# Designing a minibinder against a bacterial phosphatase

The target is a phosphatase from Pseudomonadota, possibly one domain of a larger protein. The site is an exposed strand flanked by helices, with hydrophobic side chains among charged ones.

Target sequence: MGRIFVFLVTCMMLVQESSALEYSDMKDLLNFHQITATIATSGQPSAHQFLGVVKEGYSAVINLATFTSPSAVIEEDKIVSELGMLYIHIPVDWEAPTVEDLKVFFRVMEALDGQKVLVHCAMNYRVSAFMYKYLTLIKGHEHDASTSPILRSWQPSMSDSWKSILALKTDDF

Starting binder, 69 residues: MIEIKLYPSDDGKPISSEEEEEARFALSLLASLFSSSSSSSSLFVELMRFVQRYFSKRGLRVAFTVRDD

The binder's second strand pairs with the target at His89, its second helix covers the target's Leu86, Ile88, Ala111 and Leu112, and its first helix reaches the target's Val104 and Arg107. Every structure and outcome here is computed, and none has been measured.

Each variant is compared with the reference, the best design so far. Substituted residues are the binder's, and the partners they touch are the target's.

## Ser40Met

Problem: Ser40 lies in a loop, with no steady target contact. What does a longer, hydrophobic methionine do here?

Solution: The substitution is predicted to be tolerated, and the reference stays. Met40 finds no lasting partner either, which probably explains the indifference.

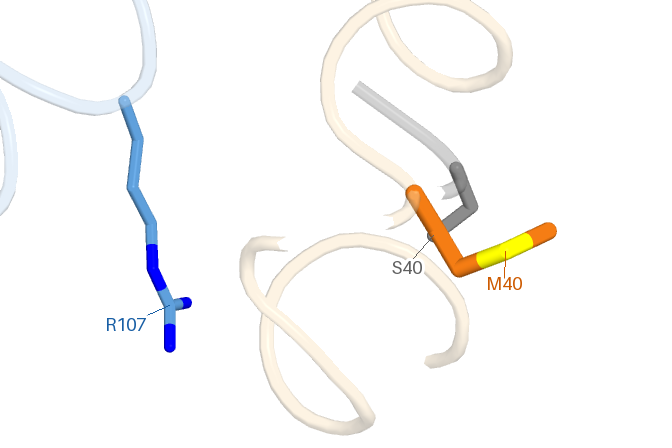
Ser40Met near the target's Arg107, with the old side chain gray, the new one orange and target residues blue. Dashes in these pictures mark polar contacts in a single prediction; the text goes by what most predictions agree on, which may be fewer bonds.

## Glu46Gln/Gln52Tyr

Problem: On the second helix, Glu46 has no steady partner, while Gln52 hydrogen-bonds to the Met85 backbone and rests on Leu86. How do glutamine and tyrosine compare?

Solution: Predicted binding is weaker, and no reliable pose emerges. Tyrosine may be too bulky beside the target backbone, but the two effects cannot be separated.

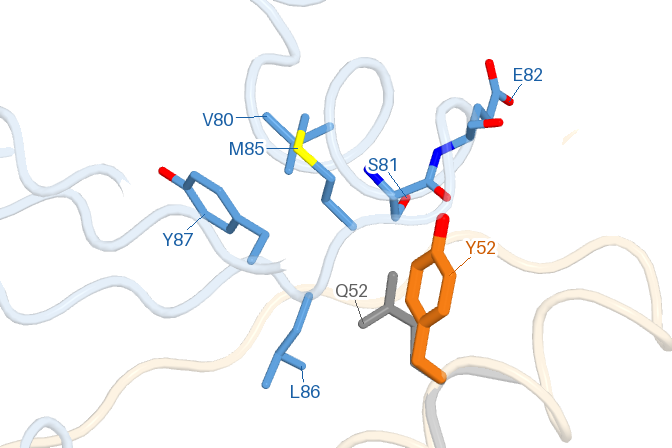
Gln52Tyr with the target's Ser81, Met85 and Leu86.

## Arg61Trp/Phe64Leu

Problem: On the second strand, Arg61 lies against Lys78 and Glu82. Phe64 covers Leu86 and pairs its backbone with His89. What follows from tryptophan and leucine?

Solution: Computed binding goes down, and the binder's placement is uncertain. Tryptophan might crowd its charged neighbours, or leucine might cover Leu86 less well.

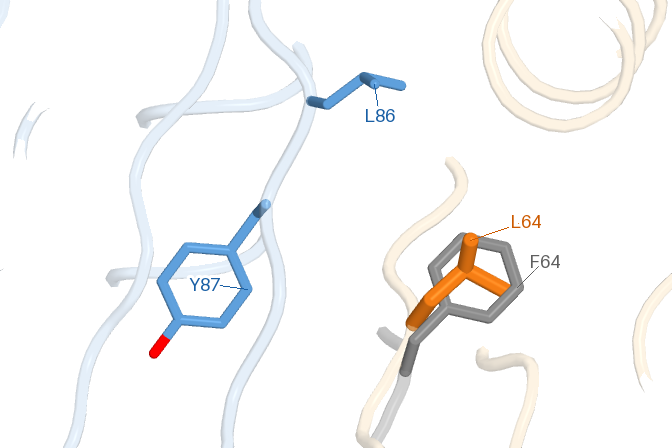
Phe64Leu with the target's Leu86 and Tyr87.

## Tyr7Lys/Gln52Tyr

Problem: Tyr7, on the first strand, only grazes Asp77, and Gln52 meets Met85 and Leu86. How does lysine near that acid fare alongside tyrosine at 52?

Solution: Predicted affinity decreases, with no trustworthy pose. Both Tyr52 variants fall behind, casting suspicion on that ring, though it is never tested alone.

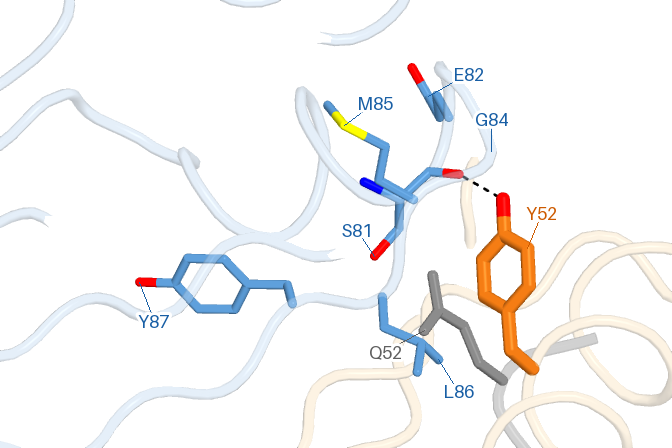
Gln52Tyr with the target's Ser81, Gly84, Met85 and Leu86.

## Phe34Asn

Problem: Phe34, on the first helix, lies against Val104 and Arg107 and forms a backbone hydrogen bond to the latter. What happens with a small amide?

Solution: This substitution is predicted to be damaging, and the pose becomes uncertain. Asparagine probably cannot replace the ring's cover over valine and the hydrocarbon stem of arginine.

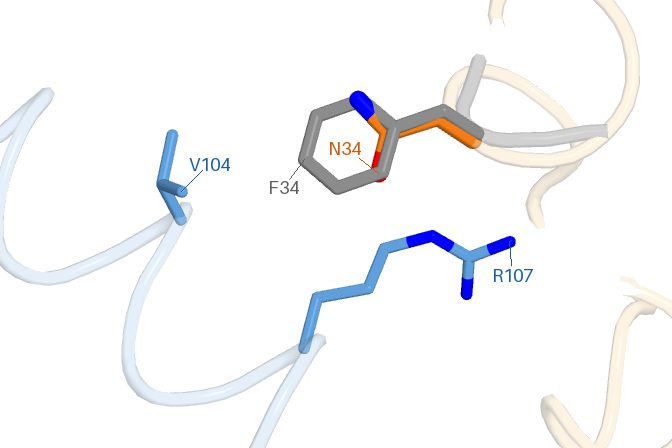
Phe34Asn with the target's Val104 and Arg107.

## Ser41Asp/Arg49Phe

Problem: On the second helix, Ser41 touches Ala111. Arg49 hydrogen-bonds to Ser59 and Gln115 and leans on Leu86. What do an acid and a ring bring?

Solution: Predicted binding is about the same, so the reference stands. Asp41 forms a salt bridge with Arg107 but sits near the like-charged Glu110. Phe49 trades hydrogen bonds for packing against Leu86, Leu112 and Gln115. Gains and losses may cancel.

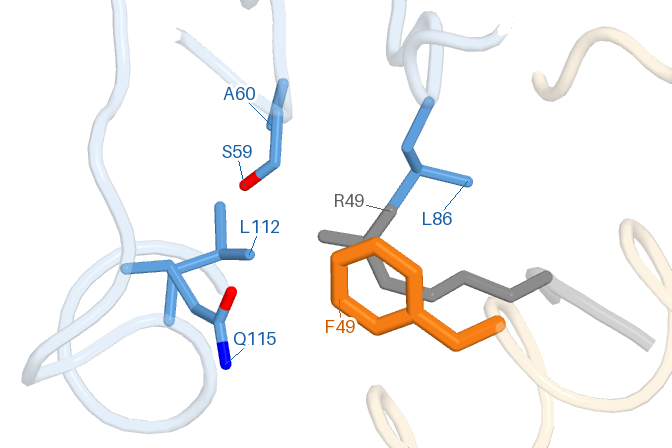
Arg49Phe with the target's Ser59, Leu86, Leu112 and Gln115.

## Ser41Thr/Gln52His

Problem: Ser41 touches Ala111, and Gln52 meets Met85 and Leu86. Where do threonine and histidine take the design?

Solution: Computed binding goes down. Without a dependable pose, contacts offer no explanation, and neither substitution can be blamed individually.

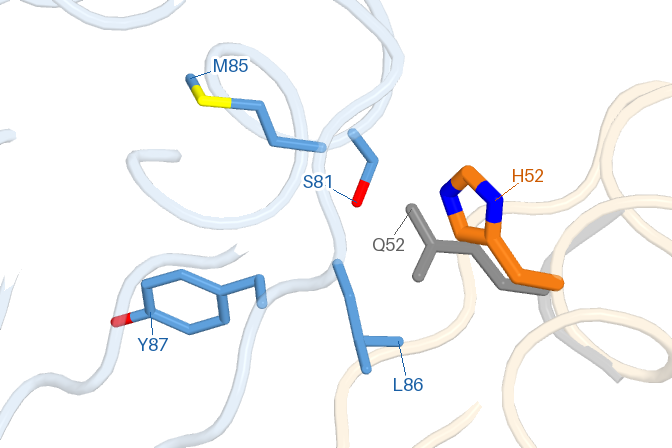
Gln52His with the target's Ser81, Met85 and Leu86.

## Phe34Glu/Glu46Ser

Problem: Phe34 covers Val104 and Arg107, while Glu46 has no steady partner. What comes of an acid beside that arginine, plus serine at 46?

Solution: Predicted binding is weaker, with no settled pose. Serine may contribute, but the asparagine and glutamate results together suggest that position 34 needs hydrophobic bulk.

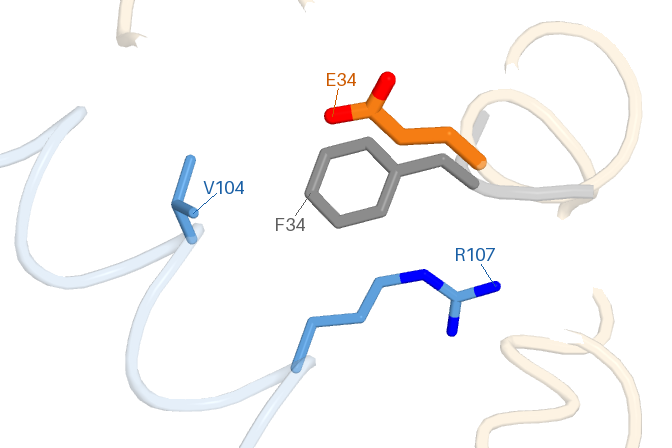
Phe34Glu with the target's Val104 and Arg107.

## Ser56Arg/Arg61Ala

Problem: Ser56, on the second helix, has no steady partner, and Arg61 lies against Lys78 and Glu82. What if the arginine sits at 56, leaving alanine at 61?

Solution: Predicted affinity increases greatly, and this variant becomes the reference. Arg56 hydrogen-bonds to the Glu82 backbone, while Ala61 only brushes the target. The binder's Val62 gains a backbone hydrogen bond to Ser81, and its Tyr7 settles on Asp77. Less bulk and charge beside Lys78 may help the strand seat, but the credit belongs to the pair.

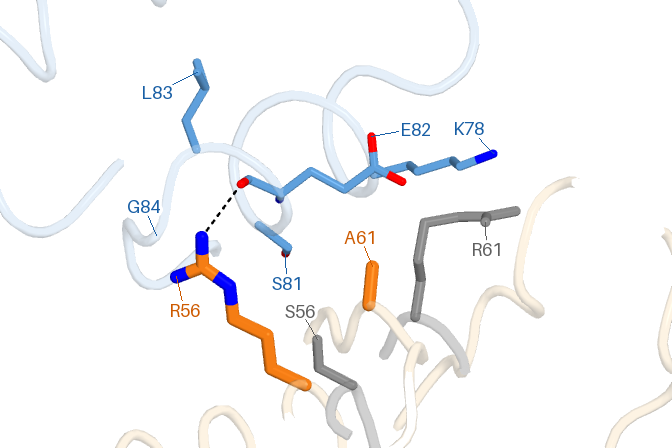
Ser56Arg/Arg61Ala with the target's Lys78, Ser81 and Glu82.

## Val45Ile/Gln52His

Problem: Val45, on the second helix, rests on Ala111 and Leu112, and Gln52 bonds to the Met85 backbone. How do isoleucine and histidine perform together?

Solution: The pair is predicted to be advantageous and is carried forward. Ile45 also reaches Leu86, plausibly filling the hydrophobic patch better. His52 hydrogen-bonds to Ser81, backbone included, and lies along Gly84, Met85 and Leu86. Histidine was part of a losing variant earlier, so its surroundings or companion substitution probably matter.

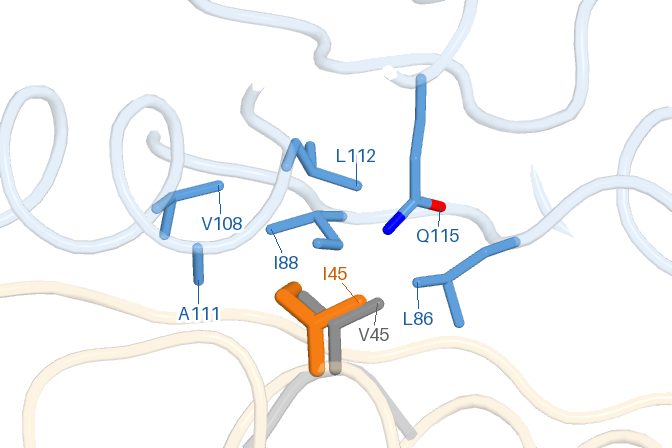
Val45Ile with the target's Leu86, Ala111 and Leu112.

## Arg56Asn/Phe64His

Problem: Arg56 now bonds to the backbone of Ser81 and Glu82 and touches Gly84. Phe64 covers Leu86 and pairs with Tyr87 and His89. What do asparagine and histidine change?

Solution: Computed binding goes down sharply, and no reliable pose remains. Asparagine may lack the reach, and histidine may be too polar for Leu86. Either could be responsible.

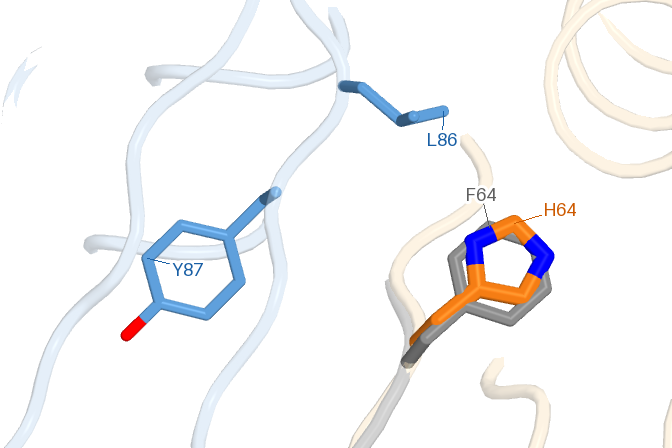
Phe64His with the target's Leu86 and Tyr87.

## Arg49Phe

Problem: Arg49 hydrogen-bonds to Ser59 and Gln115 and rests on Ser59 and Leu86. What does phenylalanine do by itself?

Solution: Predicted affinity decreases. The ring contacts Ser59, Leu86, Leu112 and Gln115 but cannot make arginine's hydrogen bonds, and the binder's His52 loses its bonds to Ser81. Earlier, Asp41 may have offset the cost, or there was less to lose without His52.

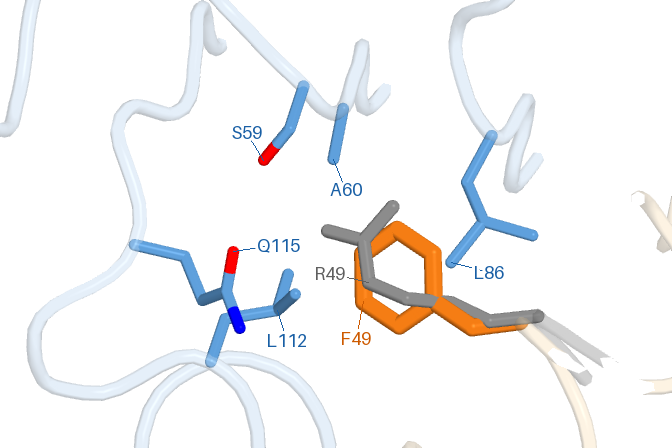
Arg49Phe with the target's Ser59, Leu86, Leu112 and Gln115.

## Tyr7Arg/His52Val

Problem: Tyr7 now lies across Glu75, Asp77 and Lys78, hydrogen-bonding to Asp77. His52 bonds to Ser81 and touches Gly84 through Leu86. What is the effect of arginine and valine?

Solution: Predicted binding is much weaker. Arg7 forms salt bridges with Glu75 and Asp77, but Val52 scarcely reaches the target, and the binder's Asp10 loses its salt bridge with Lys78. The lost histidine contacts are a plausible cause, though arginine may share the blame. New salt bridges do not guarantee a better design.

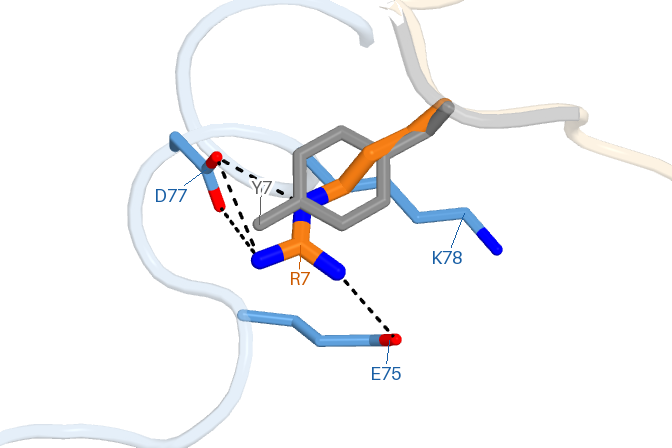
Tyr7Arg with the target's Glu75, Asp77 and Lys78.

## Ser42Lys

Problem: Ser42, early in the second helix, just skims Ala111. What difference does a long, positive side chain make?

Solution: Computed binding goes up, giving a new reference. Lys42 hydrogen-bonds to the Asp113 backbone, and the binder's Ser41 regains contact with Ala111. Lysine's reach probably secures this end of the helix.

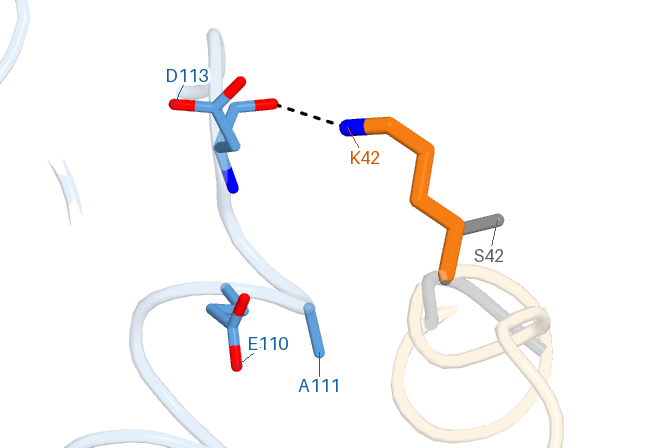
Ser42Lys with the target's Glu110, Ala111 and Asp113.

## Met48Ala

Problem: Met48, in the middle of the second helix, packs against Leu86 and Ile88. How does alanine fare?

Solution: The substitution is predicted to be highly damaging, so the reference is kept. Ala48 still touches Leu86 but loses Ile88, probably leaving a hollow in the hydrophobic centre of the interface.

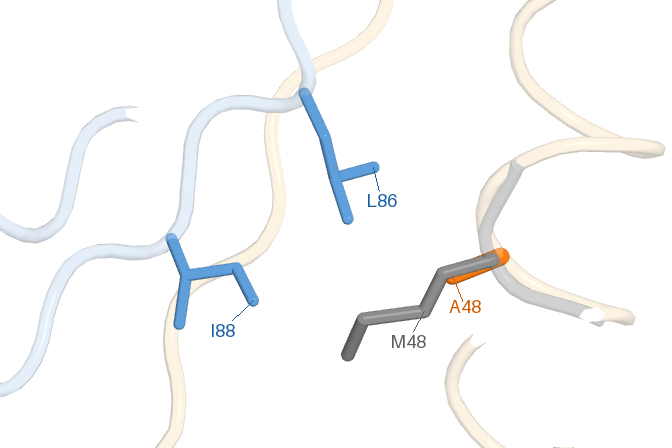
Met48Ala with the target's Leu86 and Ile88.

## What this target wants from a binder

The best design carries Ser42Lys/Val45Ile/Gln52His/Ser56Arg/Arg61Ala. Its predicted binding is much stronger than that of the starting design, and its interface is modelled with confidence.

Final sequence: MIEIKLYPSDDGKPISSEEEEEARFALSLLASLFSSSSSSSKLFIELMRFVHRYFRKRGLAVAFTVRDD

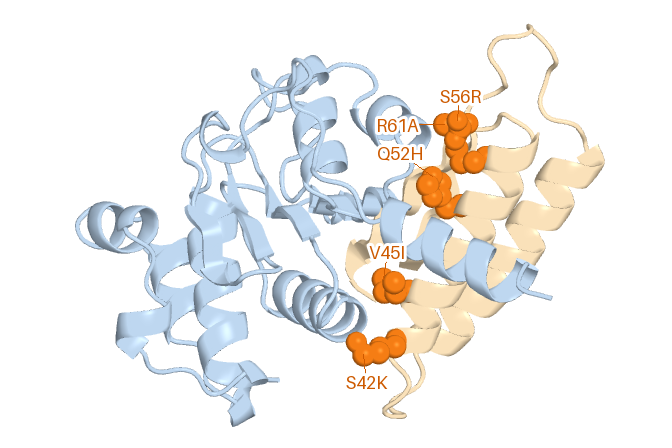
The final complex, with the target pale blue, the binder pale orange and side chains that differ from the start as orange spheres.

The predictions favor a hydrophobic centre, with the binder's Ile45, Met48 and Phe64 over the target's Leu86, Ile88, Ala111 and Leu112, and its Phe34 on the target's Val104 and Arg107. Alongside, the binder's Phe64 and Val66 pair through their backbones with the target's strand at Tyr87 and His89.

Around this centre they favor hydrogen-bonding side chains with enough reach: Lys42 to the target's Asp113 backbone, Arg49 to its Ser59 and Gln115, and His52 and Arg56 to its Ser81. A small residue at binder position 61 accompanies Arg56 well, and Tyr7 suits the target's surface around Asp77.

They disfavor a polar residue at binder position 34, shrinking Met48, and trading Arg49's hydrogen bonds for a ring. Replacing Tyr7 or Phe64, or placing tyrosine or valine at 52, also looks unfavorable, although that evidence comes only from paired substitutions.